# Mutating a nanobody against chorismate mutase

The target was chorismate mutase from Burkholderiales.

Target sequence: MEDSELAALRIEIDKIDAHIVELLAQRFKITNQVGLLKAQKKLSVIDPEREARQAQRYAELANEFGMKPQVVQNLFRGIIDEVVSNHRVIAMQTAFQ

Starting nanobody, numbered sequentially along the chain: QVQLQESGGGLVQAGGSLRLSCAASGTSLKIDVFGWYRQAPGKERELVAGITRSGFTVYADSVKSRFTISRDNAKNTVYLQMNSLKPEDTAVYYCAAIGLRGSDRLYWGQGTQVTVSS

Predicted complex (target, then binder):
């Protein structure tokens, strides 16, 4: 039998996880639109200046919310890697269609 | 740095099916994106299909619903299942890849011939 205090905390974690996934889905919809626009304008998939600004922004957000900057930046690396992959295949399709 | 080897091409009658395979090899390399391109005589090379590590796919309109791209990340291998083949699908099919970390350089295989007879 699970402790009632532990069970309540796990329910709260589950609610937060659902919110995180919902926000990620919204973010990917927008970044896919960015990917299409970049392909149409023949812009590079990777934008180092933008990536540097994003990394700085994530560190600032981490500090604002009491998180370690490296933790937030590492989590967003996974997200950005997925975005770059999506942009690459979108670019393949648009450039030759 | 990356070597791509296609297999599975050949001669097939219209309406038939073929499955192409492409294995990537090279030291410590992880492939981010695979693609299949094709080039018919007298035509420019065109994208057929592309796939990311997570399975997000794109297809040329001319092959949508008939071709399916897939990959096995453990084997660094990409596949193209080609169904309901038409004579206009006749071409040399090339495997292409972009590495996970690094430039957007596209690595190419040597190609495999697909010939669809009426």
């Amino acid at each position: 039998m699970e402790d009632s205090e532990l069970a309540a905390l796990r329910i709260e974690i589950d609610k937060i996880d659902a919110h995180i996934v919902e926000l990620l889905a919204q973010r990917f919809k927008i970044t896919n639109q960015v990917g299409l626009l970049k392909a149409q304008k023949k812009l590079s998939v990777i934008d180092p200046e933008r990536e540097a600004r994003q990394a700085q922004r994530y560190a600032e957000l981490a500090n604002e919310f009491g998180m370690k900057p490296q933790v937030v930046q590492n989590l967003f690396r996974g997200i950005i890697d997925e975005v770059v992959s999506n942009h690459r295949v979108i670019a393949m399709q648009t450039a030759f269609q | 740095q990356v070597q791509l080897q296609e297999s599975g091409g050949g001669l097939v009658q219209a309406g038939g099916s073929l499955r192409l395979s492409c294995a990537a090899s090279g030291t410590s390399l992880k492939i981010d994106v695979f693609g299949w391109y094709r080039q018919a005589p007298g035509k420019e090379r065109e994208l057929v299909a592309g796939i990311t590590r997570s399975g997000f796919t794109v297809y040329a309109d001319s092959v949508k619903s008939r071709f399916t791209i897939s990959r096995d990340n453990a084997k660094n291998t990409v596949y193209l299942q080609m169904n309901s083949l038409k004579p206009e699908d006749t071409a040399v099919y090339y495997c292409a890849a972009i590495g996970l970390r690094g430039s957007d350089r596209l690595y190419w295989g040597q190609g495999t011939q697909v010939t669809v007879s009426s």

All structures and binding effects described here were predicted by computer, not measured in a laboratory.

## The binder's loops around target Arg88 and Val89

In step 1, mutating glycine 50 to phenylalanine probably impaired binding, according to the prediction. Gly50, in the binder's CDR2 loop, had only grazed target Val89, and the mutant could not be placed reliably on the target. There may have been no room for a ring. The starting design remained the baseline, the best design so far.

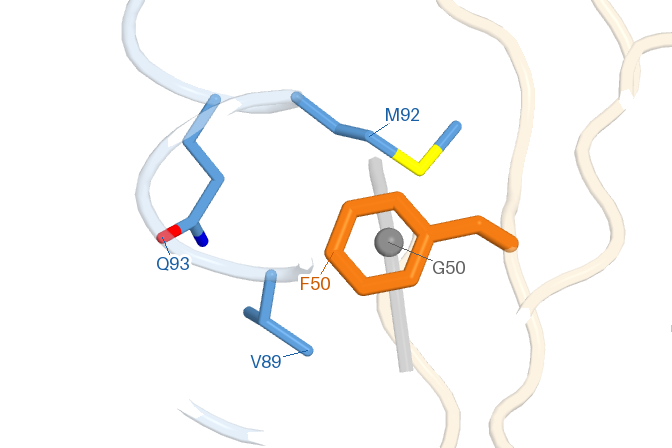
Glycine 50 to phenylalanine, with the old residue in gray, the new one in orange, and target Val89, Met92 and Gln93 in blue. Only one of the repeated predictions is pictured each time, with dashes for its possible hydrogen bonds; a bond that most other predictions lack is treated as absent in the text.

When step 2 changed isoleucine 98 to glutamate, the predicted complex was weaker. Ile98, in CDR3, had rested against target Arg88. An acid might seem a natural partner for arginine, but no dependable binding arrangement emerged, suggesting that nonpolar packing suited this spot better.

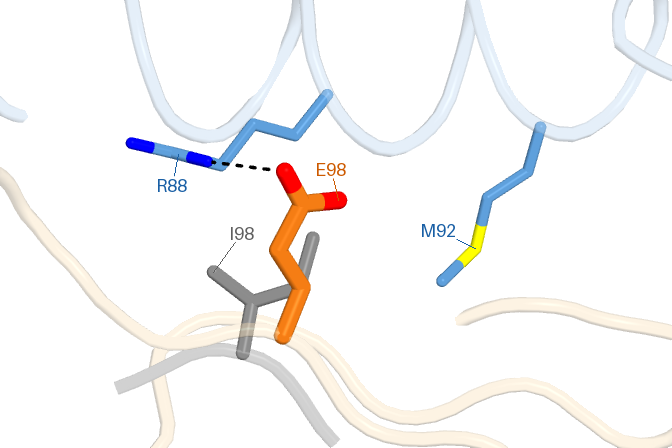
Isoleucine 98 to glutamate, beside target Arg88 and Met92.

Following step 3's mutations of valine 33 to threonine, isoleucine 98 to methionine, leucine 100 to phenylalanine and serine 103 to threonine, the nanobody was predicted to bind more weakly. Val33, in CDR1, had nestled against target Arg88, Val89 and Met92, while the other three lay against or near Arg88. The mutant's placement was uncertain, and no single mutation could be blamed.

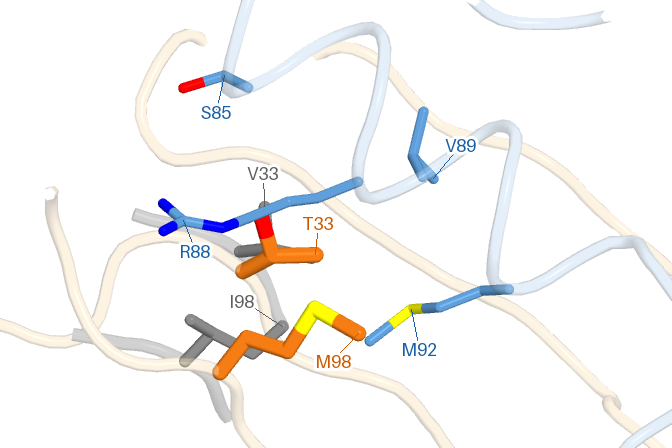
Valine 33 to threonine and isoleucine 98 to methionine, with target Ser85, Arg88, Val89 and Met92.

In step 4, glycine 102 to valine probably made no difference to modelled binding. This CDR3 position went from brushing target Ile46 and Arg88 to making a backbone hydrogen bond with Arg88. The bond brought no evident gain, and the baseline stayed unchanged.

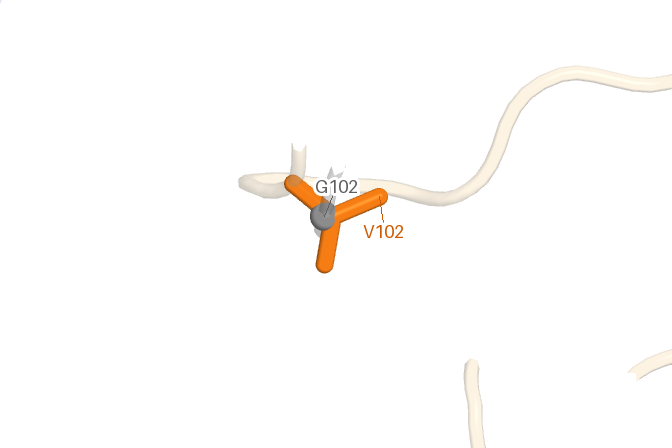
Glycine 102 to valine, with no target residue near enough to draw.

When step 5 changed glycine 99 to tyrosine, the computed complex was tighter. Position 99 kept its backbone hydrogen bond to target Arg88, and the gains came elsewhere. Binder Arg53 hydrogen-bonded to target Ser85, while binder Leu100 and Arg101 settled against target Asp81 and Arg77, respectively. Replacing a flexible glycine may have steadied CDR3. This design became the baseline.

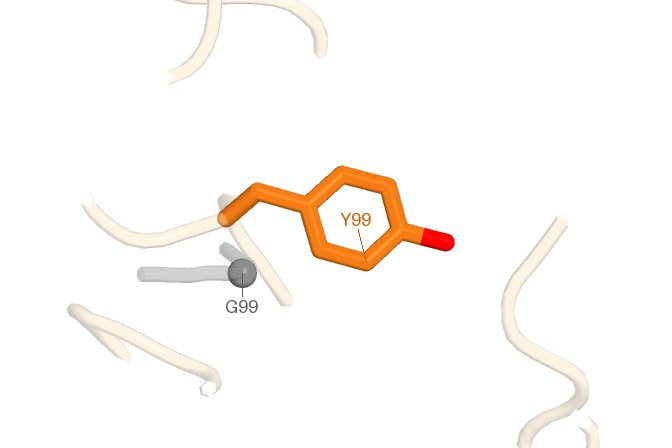
Glycine 99 to tyrosine, with no target residue within drawing range.

Following the mutation of aspartate 104 to phenylalanine in step 6, the nanobody was expected to bind far more weakly. Asp104, in CDR3, had formed a salt bridge with target Arg88 and a hydrogen bond to the backbone of target Val45. A phenyl ring could supply neither, and on this baseline the mutant found no convincing fit.

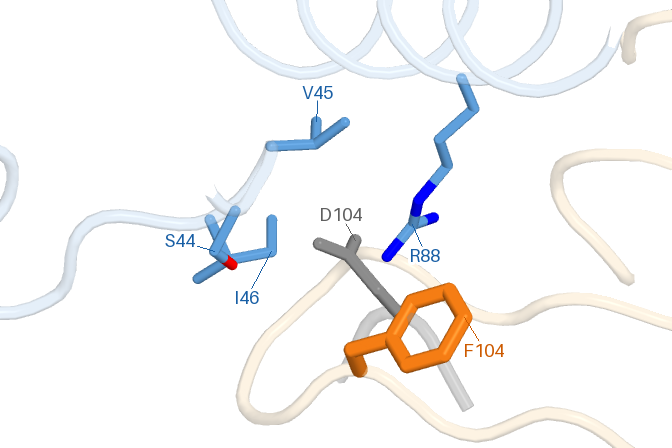
Aspartate 104 to phenylalanine, overlaid on the earlier design's pose, with target Ser44, Val45, Ile46 and Arg88.

In step 7, glycine 35 to arginine, tyrosine 99 to glutamate, arginine 101 to leucine and glycine 102 to glutamate together were predicted to impair binding severely. Binder Arg101 had formed a salt bridge with target Asp81, despite lying near the like-charged Arg77. Binder Tyr99 and Gly102 had made backbone hydrogen bonds to target Arg88, and Gly35 had skimmed target Met92. Losing the salt bridge or crowding position 35 could have hurt, but without a trustworthy structure the cause stayed open.

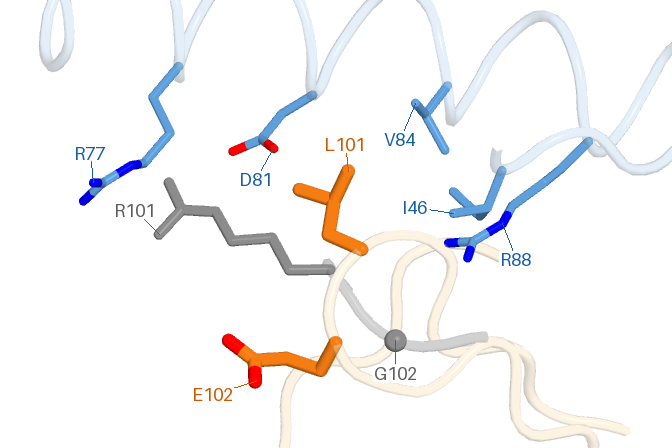
Arginine 101 to leucine and glycine 102 to glutamate, overlaid on the earlier design's pose, with target Arg77, Asp81 and Arg88.

## CDR2 and the target helix from Glu82 to Ile90

When step 8 changed serine 54 to arginine, the modelled complex was much weaker. Ser54 had hydrogen-bonded to target Glu82. Although arginine offered a complementary charge, the mutant had no well-defined position on the target. Its long side chain may have been a poor fit where a small hydroxyl already reached.

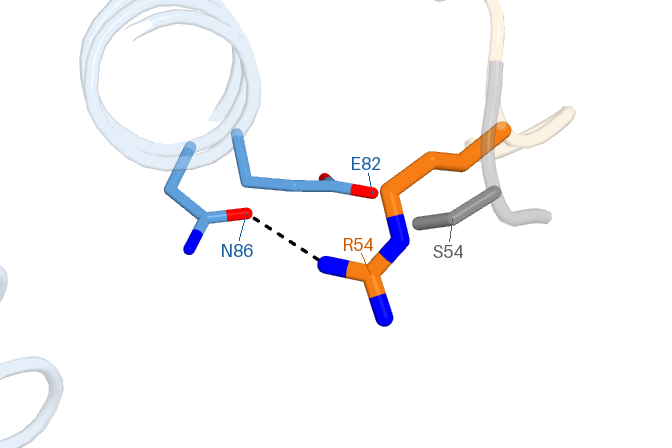
Serine 54 to arginine, beside target Glu82 and Asn86.

Following step 9's mutations of threonine 52 to asparagine and threonine 57 to isoleucine, the nanobody was predicted to bind far more strongly. Thr52 had simply leaned on target Ser85 and Val89. Asn52 kept that packing and added hydrogen bonds to target Ser85 and Asn86, natural partners for an amide. Position 57 had no lasting target contact before or after, so Asn52 seemed the likelier cause, though it was never tested alone.

In the binder's framework, Tyr37 gained a hydrogen bond to the backbone of target Met92 and contact with Ala95, while Arg45 met target Phe96. In CDR3, Tyr99 lost its bond to target Arg88, Leu100 left target Asp81, and Arg101 no longer sat close to target Arg77. Both mutations joined the baseline.

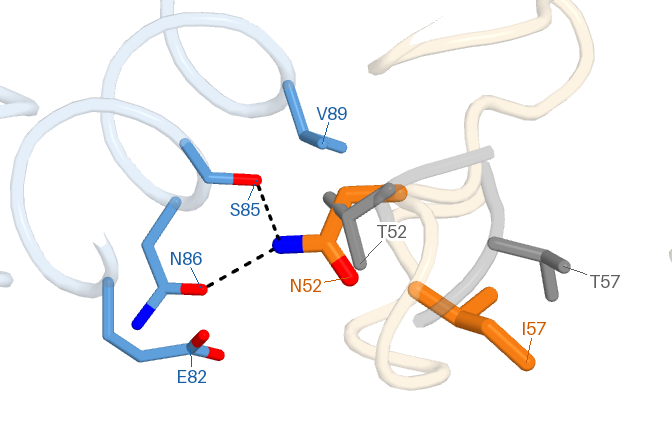
Threonine 52 to asparagine and threonine 57 to isoleucine, with target Glu82, Ser85, Asn86 and Val89.

In step 10, phenylalanine 56 to tyrosine probably impaired binding, as modelled. Either ring lay against target Asn32, Asn86, Val89 and Ile90, but binder Tyr37 lost touch with target Ala95. The added hydroxyl may have been awkward in this partly nonpolar patch, though the ring's own contacts did not explain the result.

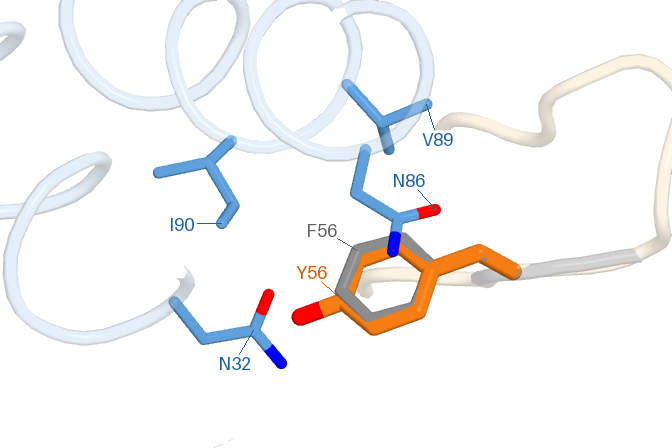
Phenylalanine 56 to tyrosine, among target Asn32, Asn86, Val89 and Ile90.

## CDR3, its neighbors and the end of the target helix

When step 11 changed serine 28 to isoleucine, phenylalanine 34 to methionine, aspartate 104 to phenylalanine and arginine 105 to glutamate, the predicted complex was tighter. Position 104 traded its salt bridge with target Arg88 for packing against Arg88, Ala91, Met92 and Ala95, a largely nonpolar surface suited to a ring. Binder Gly102 gained a backbone hydrogen bond to target Arg88, while Ile28, Met34 and Glu105 made no persistent target contact.

All four mutations entered the baseline. Since Phe104 had fared badly in step 6, its value apparently depended on context, perhaps the altered CDR2 or its companion mutations.

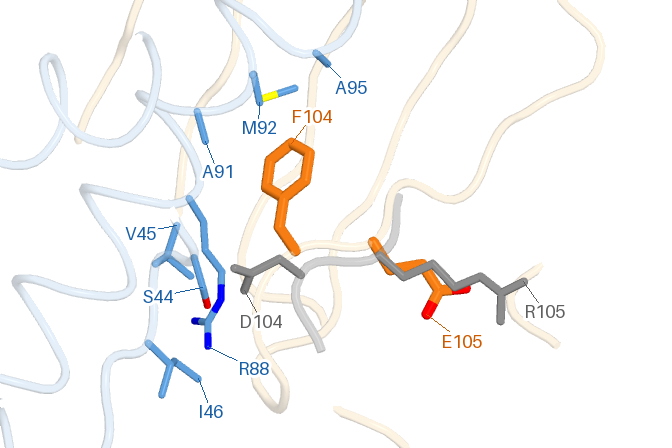
Aspartate 104 to phenylalanine and arginine 105 to glutamate, with target Val45, Arg88, Ala91, Met92 and Ala95.

Following step 12's mutations of phenylalanine 56 to tyrosine and isoleucine 98 to tyrosine, the nanobody was expected to bind much more weakly. Position 56 lost contact with target Asn32. Tyr98 still lay against target Arg88, but binder Gly102 lost its bond to that residue, and binder Phe104 came away from target Arg88 and Met92. A bulky ring at 98 may have displaced its neighbors, although Tyr56 had already been unfavorable alone.

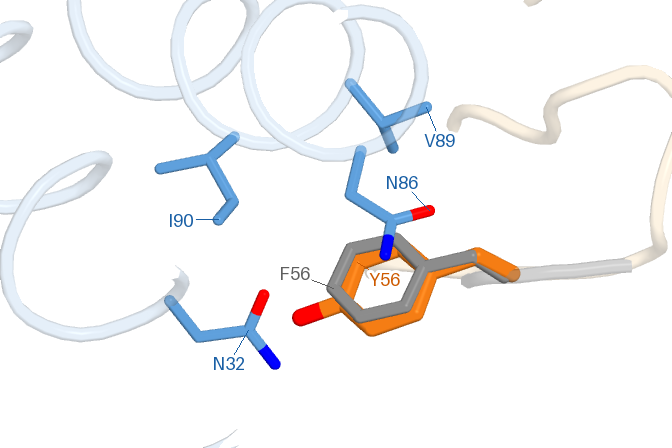
Phenylalanine 56 to tyrosine, shown with target Asn32, Asn86, Val89 and Ile90.

In step 13, valine 33 to isoleucine, serine 54 to tyrosine, leucine 100 to glycine and phenylalanine 104 to tryptophan were predicted to impair binding greatly. Positions 33 and 100 kept their contacts. Tyr54 replaced the hydrogen bond to target Glu82 with packing along Asp81, Glu82 and Ser85, and Trp104 reached target Arg88 and Ala91 but not Met92 or Ala95.

Binder Tyr37 lost its hydrogen bond to target Met92, and binder Asp32 and Val58 lost packing against target Ser85 and Ile90, respectively. New salt bridges from binder Arg101 to target Glu51 and Asp81 evidently did not compensate, nor did a bond from binder Asn52 to the backbone of target Ser85.

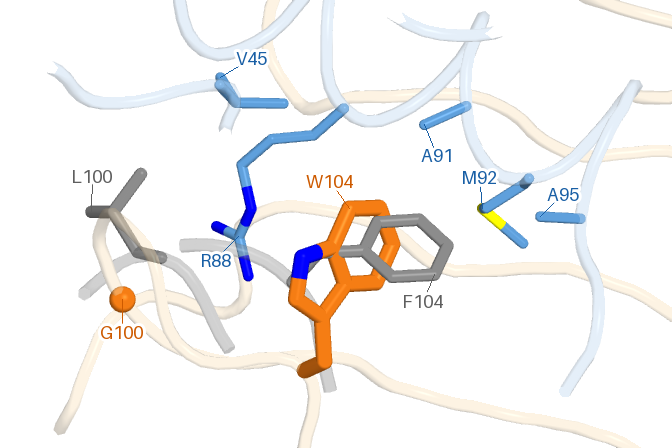
Phenylalanine 104 to tryptophan and leucine 100 to glycine, with target Val45, Arg88, Ala91, Met92 and Ala95.

When step 14 changed isoleucine 98 to valine, the computed complex was about as tight as before. The shorter side chain only grazed target Arg88, while binder Val58 and Phe104 slipped off target Ile90 and Ala95, respectively. A smaller branched, nonpolar residue seemed tolerable here, but the baseline kept Ile98.

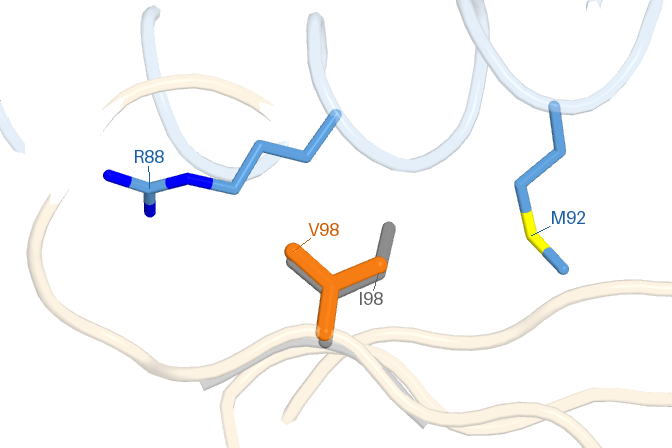
Isoleucine 98 to valine, beside target Arg88 and Met92.

Following step 15's reversions of tyrosine 99 to glycine and phenylalanine 104 to aspartate, the nanobody was predicted to bind more weakly. Position 99 only brushed target Arg88 either way. Asp104 gave up the ring's packing without recovering its old salt bridge, lying loosely by target Ser44 and Val45. Binder Gly102 also lost its bond to target Arg88, and Val58 its contact with target Ile90. This suggested a role for Phe104, though the glycine could have contributed too.

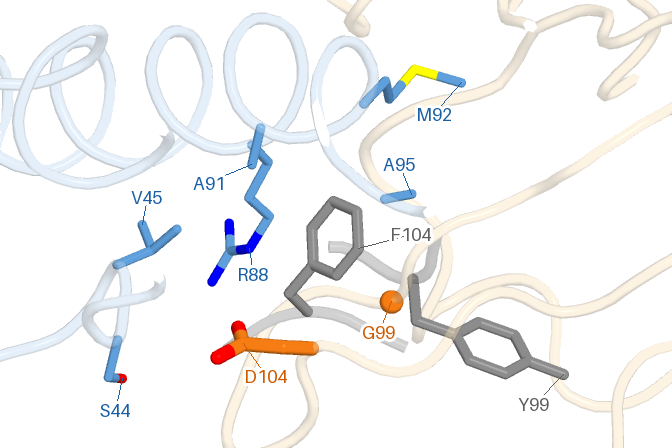
Phenylalanine 104 to aspartate and tyrosine 99 to glycine, with target Ser44, Val45, Arg88, Ala91, Met92 and Ala95.

## Polar residues around target Arg88

In step 16, arginine 101 to lysine probably made no difference to predicted binding. Both side chains were positively charged and made only glancing contact with target Arg88, so there was apparently little to gain or lose. Arg101 stayed.

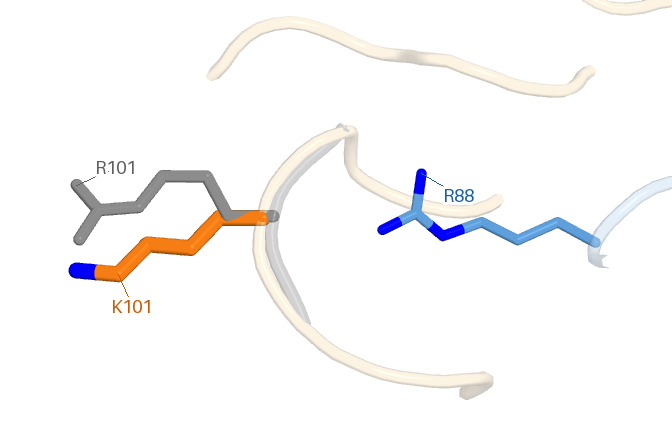
Arginine 101 to lysine, near target Arg88.

When step 17 changed aspartate 32 to serine and serine 103 to isoleucine, the modelled complex was weaker. Asp32, in CDR1, had formed a hydrogen bond with target Ser85 and a salt bridge with Arg88, whereas the short, neutral serine scarcely reached either. Position 103 lost its backbone hydrogen bond to target Arg88, and binder Ile98 lost its packing there. Either mutation could have loosened the hold on that arginine.

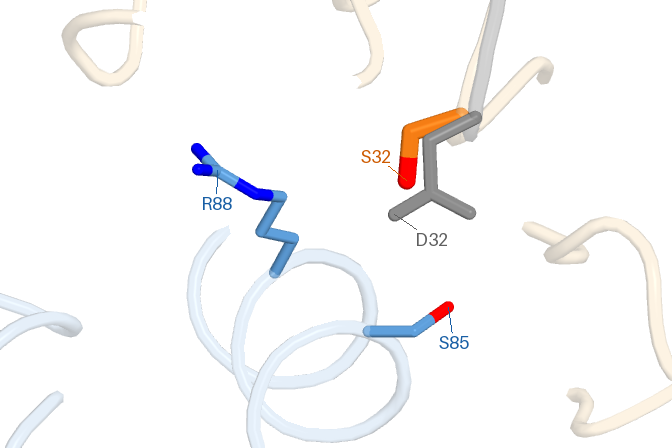
Aspartate 32 to serine, beside target Ser85 and Arg88.

Following the mutation of serine 103 to valine in step 18, the nanobody was expected to bind about as strongly as before. Backbone hydrogen bonds to target Arg88 disappeared at binder positions 100, 102 and 103, at little apparent cost. That pointed, indirectly, to the loss of Asp32 as the larger problem in step 17. The baseline kept Ser103.

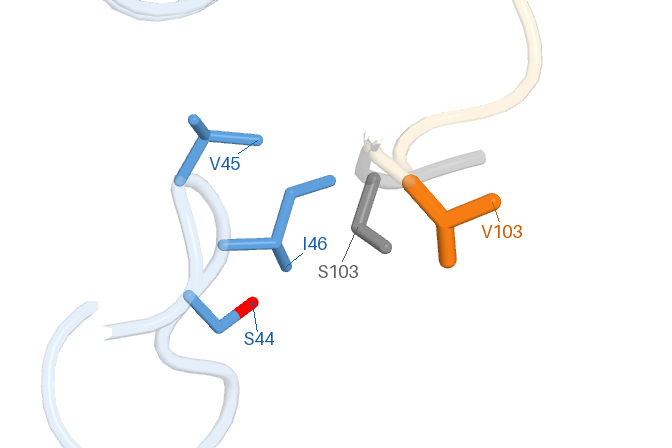
Serine 103 to valine, near target Ser44, Val45 and Ile46.

## The whole interface

The best design came from step 11 and was predicted to bind far better than the starting nanobody. Its new residues were Ile28, Met34, Asn52, Ile57, Tyr99, Phe104 and Glu105.

Final sequence: QVQLQESGGGLVQAGGSLRLSCAASGTILKIDVMGWYRQAPGKERELVAGINRSGFIVYADSVKSRFTISRDNAKNTVYLQMNSLKPEDTAVYYCAAIYLRGSFELYWGQGTQVTVSS

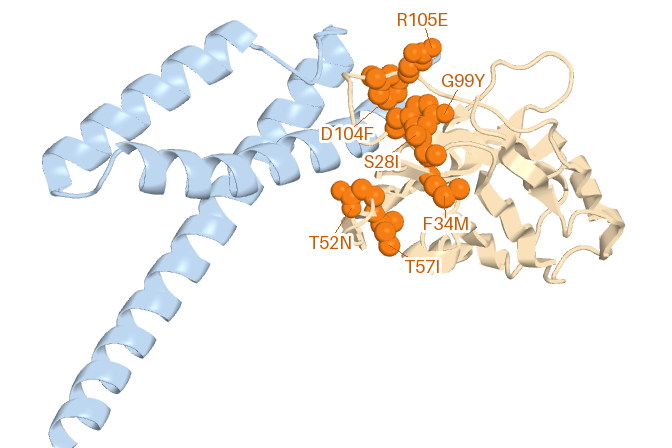
The final complex, with the target in pale blue, the binder in pale orange and the side chains that differ from the start as orange spheres.

The predictions favored a binder that matched the changing chemistry along the target helix. At the polar stretch, they favored compact hydrogen-bonding side chains: binder Ser54 for target Glu82, Asn52 for target Ser85 and Asn86, and an acidic Asp32 for target Ser85 and Arg88.

Farther along, they favored nonpolar cover. Binder Val33, Phe56 and Val58 surrounded target Val89, isoleucine or valine suited position 98 beside target Arg88, and in the later designs Phe104 spanned target Arg88, Ala91, Met92 and Ala95. Tyrosine beat glycine at 99, perhaps by shaping the loop. The binder's framework residues Tyr37, Arg45, Leu47 and Trp108, never mutated, covered the target from Met92 to Phe96.

The predictions went against large side chains at binder positions 50 and 54, a hydroxyl on the ring at 56 and an acid at 98. Combinations that removed Asp32 or brought in Tyr98 or Trp104 also fared poorly. Backbone hydrogen bonds from CDR3 to target Arg88 could come and go with little effect, so close side-chain fit around that arginine appeared to matter more.